# Fitting a minibinder to the surface of an aspartyl protease

The binder covers a stretch of β-sheet on an aspartyl protease, together with neighbouring loops, the side of a helix and the end of the chain. Nonpolar patches lie among acidic and basic side chains on this surface. The binder, 92 residues long, meets it mainly with its own strands.

Target sequence: MGYIFVKAILEGVNRQEEIELLVDTGATLSTIPEDLAQRLEVPRLKPKRAQLADGRELVVEAGTVQIKINGREAPTTVLIMGMGNEPLLGVETLETLGLKVNPQTRTLEPTRSFVLRL

Starting binder: DYIVQVRQFGVDEDGYIYYFFFFRRENGSRIFVLVYQDKDDPDDFEFDFYYRNISDETLAAYIDEIEDFAEDVIENYFKGEFEVLTATLKLN

This is the structural model for those sequences.
């Protein structure tokens, strides 16, 4: 199997939790399930309405969470999805943390300088 | 002192650019701020505050300084995409 799972600490307003995320370089944003977002009390962006291809309307919610992976820590945007979806680690979060996938070793490794400090 | 991490997310389809400010202190206090800047009126900011391990009264005393700090950072310090800025803010 070519799947890569990464342990991450996510911190919201209520608490932090360690979870496993499936690395998905085909996904722009990371994704977490609704029940985790509720337990952490993830701050949510203003909701938007979206229309599915079959005509149904969906309220698409995203939130902002502090994420820590391998000693690197930064705020990232997450999509908040319903039951049955695996938590995903997307490209936006990897780039924010300055991490890339090494496909040969199936690990995350640093790309370059991570944090610009004032 | 609070250690602050900030990120611009640059979403403008609904007329806003948004930012996330995460404030943390060694004593365990945490303040989370979503900031929305109106794309068509960049002096127009909206703030949503969330917090942990700090009293309502203490947060209320900090709000003006946090908003002033956030506006200063947004106006003067963001230069690039995917950047995470780290700063220190003294509140008393």
């Amino acid at each position: 199997m070519g799947y890569i799972f990464v342990k991450a600490i996510l911190e919201g307003v209520n608490r932090q939790e360690e979870i496993e995320l499936l690395v998905d370089t085909g996904a722009t944003l990371s994704t977490i399930p609704e029940d985790l977002a509720q337990r952490l009390e993830v701050p949510r962006l203003k909701p938007k309405r979206a229309q599915l291809a079959d005509g149904r309307e969906l309220v698409v919610e995203a939130g902002t969470v502090q994420i820590k992976i391998n000693g690197r820590e930064a705020p990232t945007t997450v999509l908040i999805m319903g039951m049955g979806n695996e938590p995903l680690l997307g490209v936006e979060t990897l780039e924010t943390l300055g991490l890339k996938v090494n496909p040969q070793t199936r690990t995350l490794e640093p790309t370059r300088s991570f944090v610009l400090r004032l | 002192d609070y250690i602050v991490q900030v990120r611009q997310f640059g979403v403008d389809e609904d007329g806003y650019i948004y930012y996330f400010f995460f404030f943390r202190r060694e004593n365990g206090s945490r303040i989370f701020v979503l900031v929305y800047q109106d794309k068509d009126d960049p002096d127009d900011f909206e703030f949503d505050f969330y917090y942990r391990n700090i009293s309502d009264e203490t947060l209320a005393a900090y709000i003006d300084e946090i908003e002033d700090f956030a506006e200063d950072v947004i106006e003067n310090y963001f230069k690039g995409e995917f950047e995470v800025l780290t700063a220190t803010l003294k509140l008393n």

All structures and outcomes here come from computation, and none from a binding experiment. Each mutant is made from the best design so far and compared with it. Because each carries several substitutions, their separate effects can only be inferred.

## The sheet face and its charged rim

The mutant D14W with R24L ranks far worse than the starting design. Binder D14 sits in a loop and only grazes target K48, whereas R24, on binder strand 2, forms a salt bridge with target E73. Leucine cannot replace that charge pair, which may explain the result, but the mutant has no reliable model to inspect.

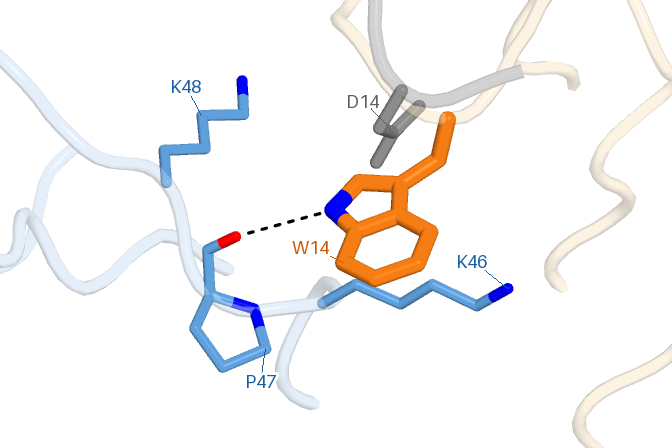
D14W near target K46, P47 and K48, with the old side chain gray, the new one orange and target residues blue. In every panel, a dashed line is a polar contact in that particular model; the description keeps to bonds found in a majority of the models.

F22M with F32Q makes the modelled interaction much weaker. Binder F22 on strand 2 rests against target Q66, and binder F32 on strand 3 covers target G12 and V13. The mutant cannot be placed with confidence; exchanging two flat rings for flexible chains, one of them polar, plausibly costs packing.

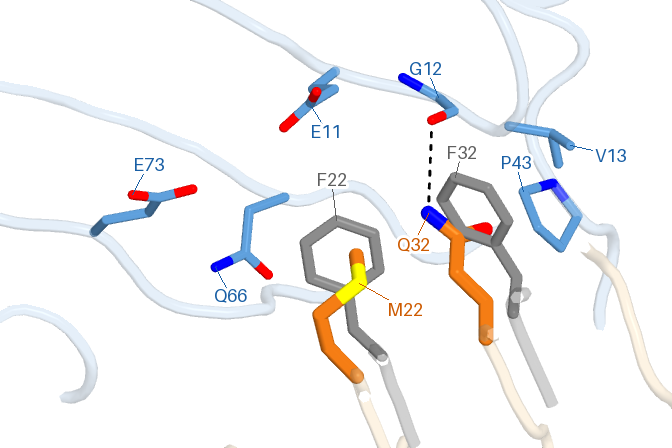
F32Q and F22M with target E11, G12, V13, P43, Q66 and E73.

Y18E and F20V, both on strand 2, are predicted to be highly advantageous together and are carried forward. Binder position 18 trades packing against target L45 for a salt bridge with target K48, while the smaller V20 still reaches target T64 and P75. Binder D12 also gains a salt bridge with target K46, although some contacts elsewhere disappear. Acidic side chains appear to suit this lysine-bearing rim.

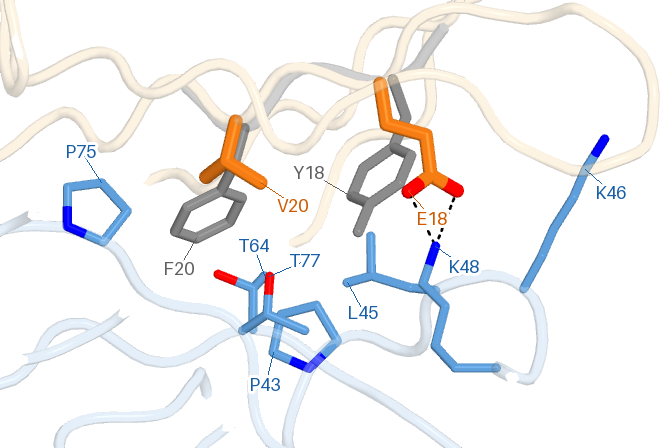
F20V and Y18E among target residues including L45, K46, K48, T64 and P75.

Combining Q5I, E18I and Y50L ranks far worse, and the binding geometry becomes uncertain. Isoleucine can supply neither the side-chain hydrogen bonds of binder Q5, to target Q66 and the E73 backbone, nor the charge that pairs binder E18 with target K48. On strand 4, leucine replaces a ring that lies against target V13 and P43. Any of these changes could matter.

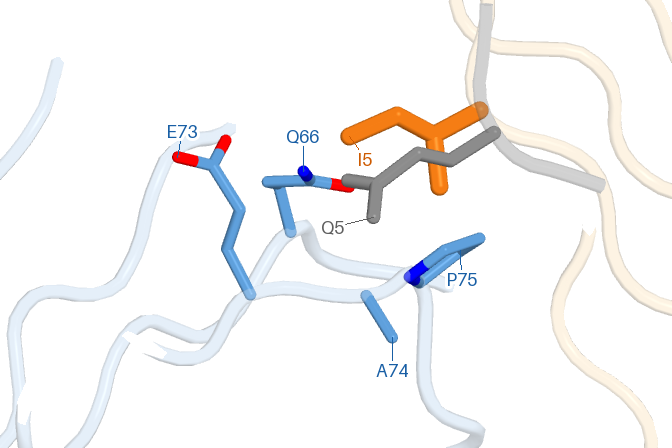
Q5I beside target Q66, E73, A74 and P75.

## Strand 1 and the target helix

With R7E, F9W and R52N, the modelled interaction gets weaker. Binder R7 forms a salt bridge with E92 on the target helix, and glutamate puts a like charge there instead. Binder F9 lies against target L45, T64, P75 and T76, but the bulkier tryptophan meets target L29 and E92, suggesting that it does not fit the original site. Binder N52 keeps contact with target V13 and N14.

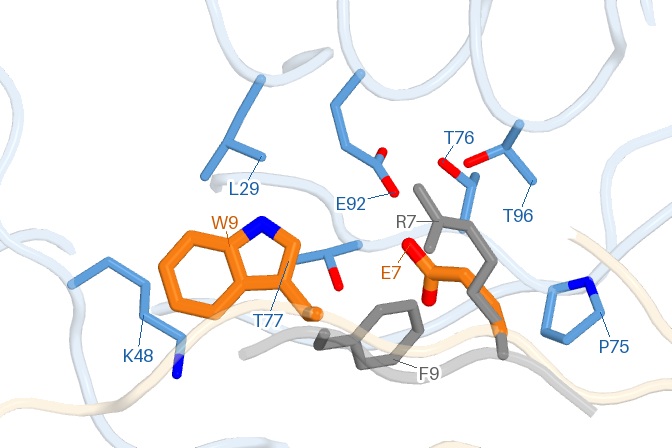
F9W and R7E with target residues including L29, P75, T76, E92 and T96.

R7E paired with Y77E is predicted to be damaging. Binder E7 again sits close to target E92, so repulsion is a plausible shared cause. On the binder's helix, Y77 packs against target L118, which glutamate hardly reaches. Binder F9, though unchanged, also loses much of its usual packing.

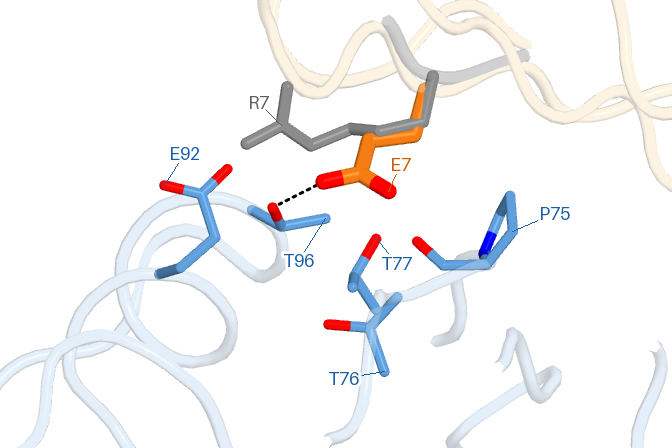
R7E near target P75, T76, T77, E92 and T96.

The mutant carrying F9Q, F32Y and E83Y ranks worse. Binder Q9 gives up the ring's packing for a hydrogen bond to target T77. Binder Y32 adds hydrogen bonds to the backbone of target E11 and Q66, and binder Y83 gains packing against target E95 and F114. These additions apparently fail to offset what is lost.

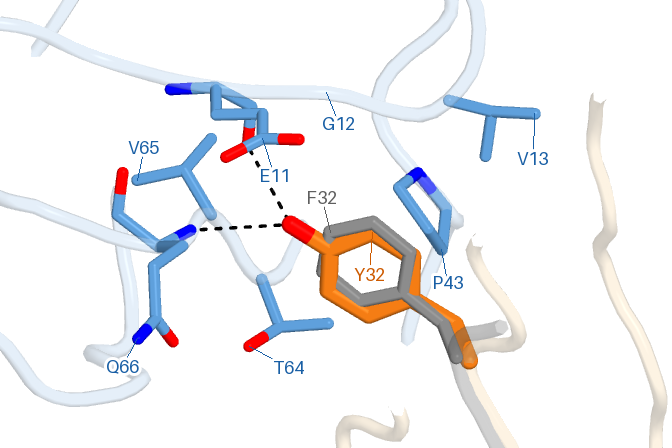
F32Y among target E11, G12, V13, P43, T64, V65 and Q66.

## The binder's loops and the target's tail

D14L with V84A weakens the modelled interaction. Binder D14 by now forms a salt bridge with target K46, and leucine finds no lasting partner. In another binder loop, V84 rests against target A74 and T96, whereas alanine only brushes the surface. Lost charge pairing and lost bulk may both contribute.

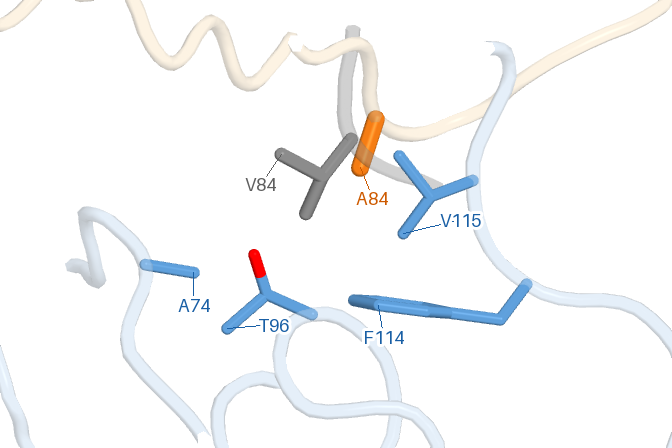
V84A near target A74, T96, F114 and V115.

D12E and A87I together are predicted to be damaging. Glutamate keeps the charge of binder D12 yet loses its salt bridge with target K46, which suggests that side-chain length matters too. On strand 5, isoleucine contacts target L118 as alanine does. Elsewhere, binder R52 exchanges its contacts with target N14 for a salt bridge with target E41.

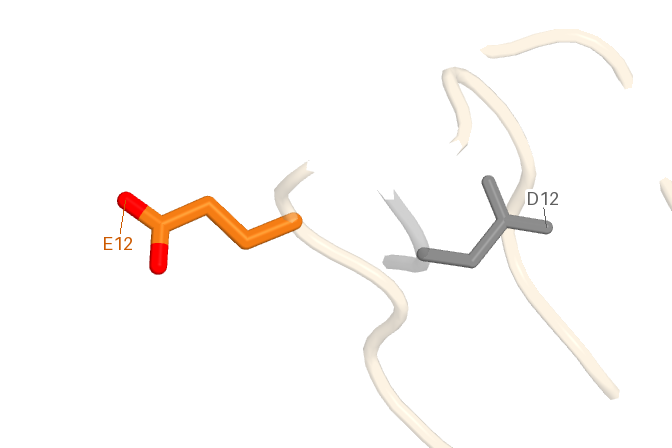
D12E, with the old binder laid onto the new pose and no target residue close enough to draw.

Q5T with T86A ranks better, and both substitutions are kept. Threonine at binder position 5 retains the hydrogen bond to target Q66 but gives up contacts with target E73 and P75. Binder position 86 bonds to target L116 and L118 through its backbone, so alanine preserves that pairing. The direct contacts do not explain the gain, though new packing elsewhere, such as binder F32 against target T64 and binder V84 against target V115, may help.

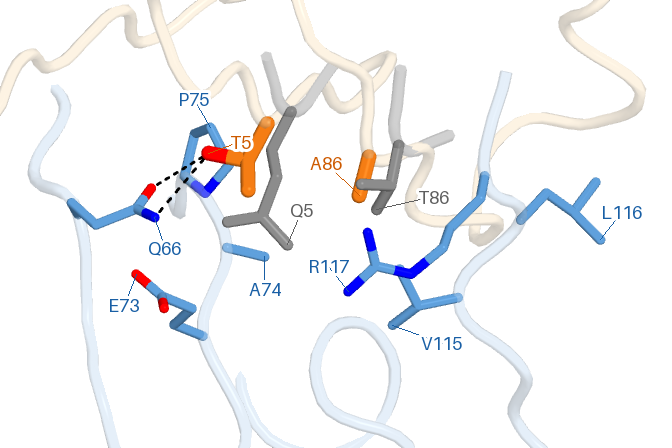
Q5T and T86A with target residues including Q66, E73, V115, L116 and R117.

## Strand 3 and the target loops it covers

The modelled interaction gets much weaker with F32S and A86I. Binder F32 spans target G12, V13, P43, T64 and V65, a patch that the small, polar serine scarcely reaches. Binder I86 keeps the backbone pairing and adds packing against target V115 and R117, so the missing ring is the likelier cause.

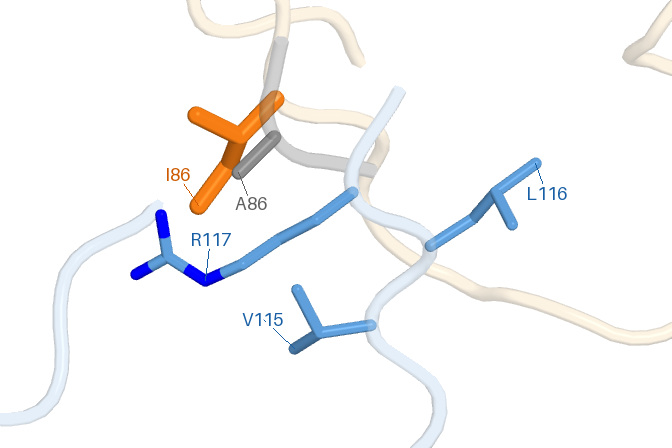
A86I beside target V115, L116 and R117.

F32W with V84W ranks far worse. Binder W32 reaches target E11 but leaves target T64 and V65. Binder W84 touches target F114 but loses target A74 and the backbone hydrogen bond to target L116. The extra bulk seems to displace existing contacts at both sites.

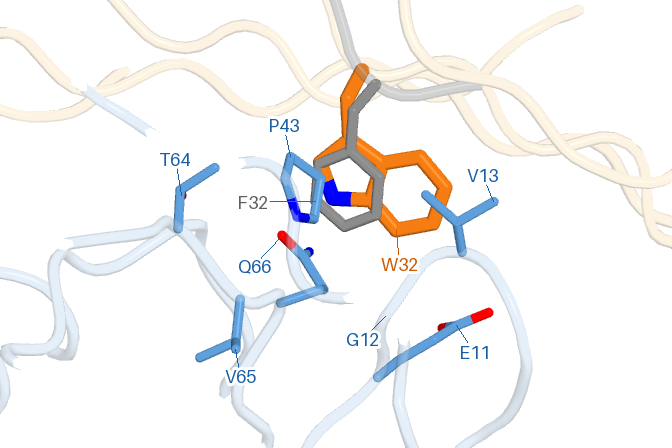
F32W with target E11, G12, V13, P43, T64, V65 and Q66.

## Charged positions across the sheet

F9Y, E18R and R52E are jointly predicted to be very damaging, and no dependable binding geometry emerges. Arginine would face target K48 with a like charge, in place of a salt bridge. Tyrosine adds a hydroxyl to the closely packed ring at binder position 9, and binder position 52 reverses its charge beside target V13. These effects cannot be separated.

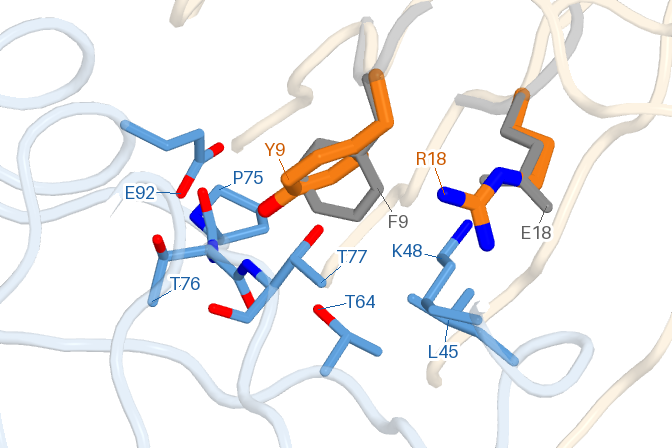
F9Y and E18R, laid onto the earlier design's pose, near target residues including L45, K48, T64 and P75.

With I3E and R7V, the modelled interaction gets stronger, making this the best design so far. Binder position 3 has no steady contact before or after. Binder V7 keeps the packing against target P75 and T96 while losing the salt bridge to target E92 and the hydrogen bond to target T96. That bridge is evidently dispensable here. Together with the R7E mutants, this suggests that the site accepts a compact nonpolar group more readily than a negative charge.

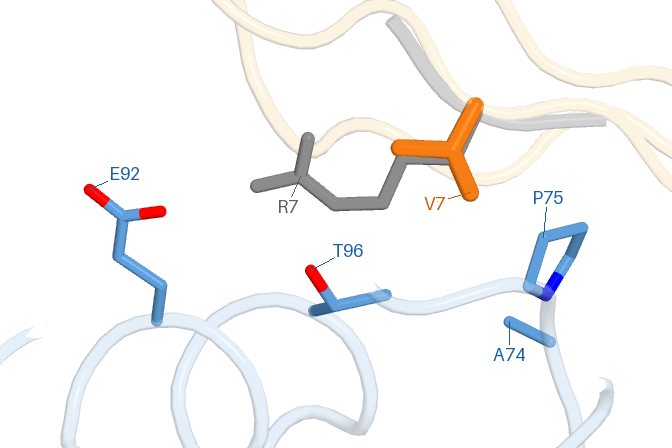
R7V beside target A74, P75, E92 and T96.

The combination of R24K, R30E and Y77A ranks far worse, leaving the binder's placement unresolved. Binder R24 and R30 pair with target E73 and E11, respectively. Lysine keeps the first charge with a shorter reach, while glutamate reverses the second and probably repels its former partner. Alanine also removes the ring that meets target L118.

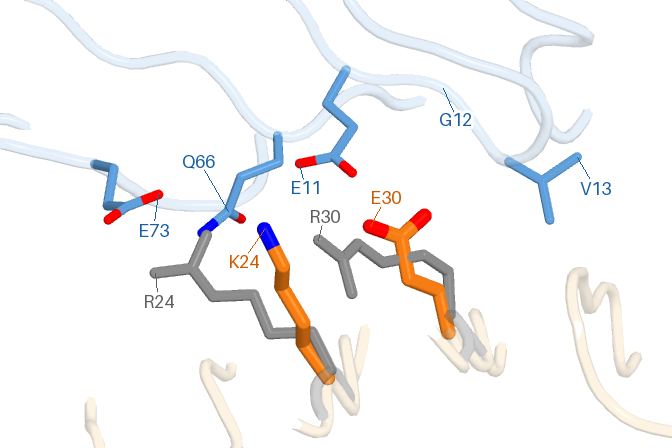
R24K and R30E, laid onto the earlier design's pose, with target E11, G12, V13, Q66 and E73.

## Aromatic positions in the loop, sheet and helix

F82G, E83Q and L85I are predicted to be advantageous as a set and are carried forward. Glycine gives up the packing of binder F82 against target E92, E95 and T96. Binder Q83 only skims target L116, and binder I85 keeps the contacts with target L116 and L118. These local changes offer no clear explanation, but new contacts from binder F9 to target L45, and from binder R30 to target V13 and N14, suggest that the sheet settles differently.

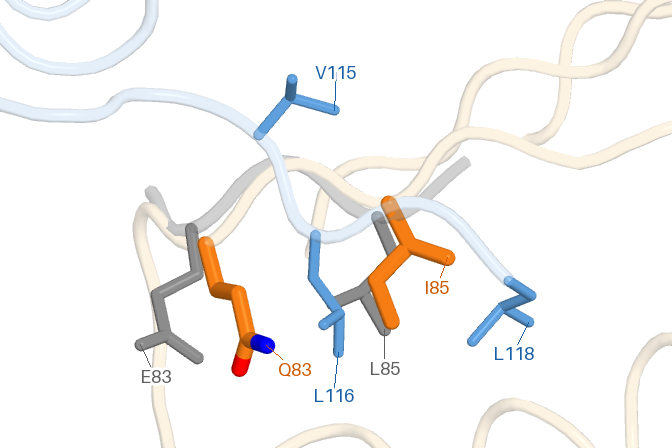
L85I and E83Q beside target V115, L116 and L118.

F9I with Y51K ranks worse. Isoleucine keeps contact with target L45 but loses target T64, P75 and T76, while binder position 51 hardly meets target V13 in either form. A side chain at binder position 9 therefore seems to need the ring's shape as well as nonpolar character.

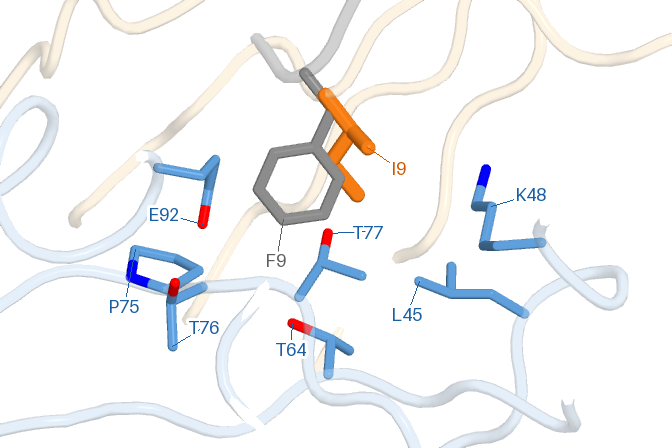
F9I among target residues including L45, T64, P75 and T76.

F32W with Y77H gives a weaker modelled interaction. Tryptophan again gains target E11 at the expense of target T64 and V65. Histidine, smaller than tyrosine, keeps target L118 but loses target L116, and binder T5 no longer hydrogen bonds to target Q66. A poorer fit at either ring could be responsible.

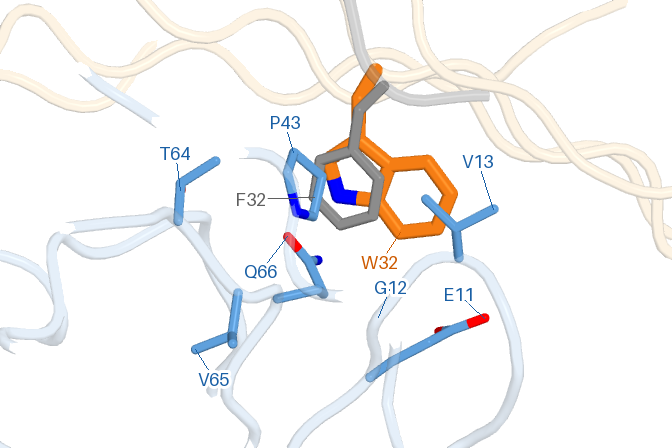
F32W beside target E11, G12, V13, P43, T64, V65 and Q66.

## The whole interface

The best design overall carries I3E, Q5T, R7V, Y18E, F20V, F82G, E83Q, L85I and T86A. It ranks far better than the start, and its interface is predicted with confidence.

Final binder: DYEVTVVQFGVDEDGYIEYVFFFRRENGSRIFVLVYQDKDDPDDFEFDFYYRNISDETLAAYIDEIEDFAEDVIENYFKGEGQVIAATLKLN

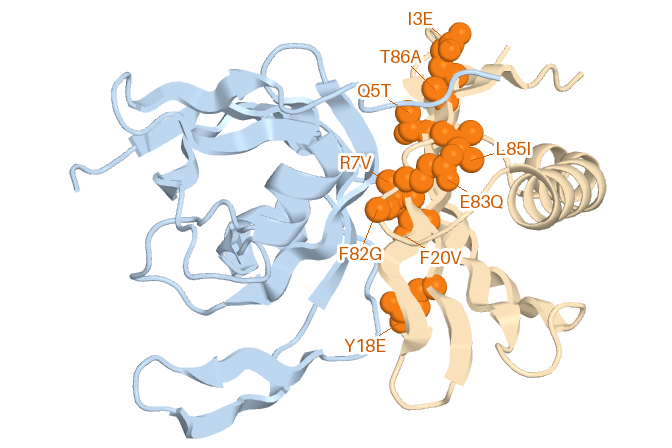
The final complex, with the target pale blue, the binder pale orange and side chains that differ from the start as orange spheres.

At the centre, the predictions favor phenylalanine at binder positions 9 and 32, the first against target L45, T64, P75 and T76, and the second across target G12, V13, P43, T64 and V65. Every mutant replacing either ring ranks lower, although always alongside other substitutions. Compact side chains suffice nearby: valines at binder positions 7 and 20 around target P75, and threonine at binder position 5 to hydrogen bond with target Q66.

At the edges, they favor complementary charges, with binder D12, D14 and E18 facing target K46 and K48, and binder R24 and R30 facing target E11 and E73. The target's tail, around L116 and L118, is best met by backbone hydrogen bonds from binder positions 84 and 86, supported by packing from binder Y77, V84 and I85.

The predictions argue against placing like charges opposite target E11, K48 or E92, removing the salt bridges at the rim, and shrinking, enlarging or adding polar groups to the two central rings.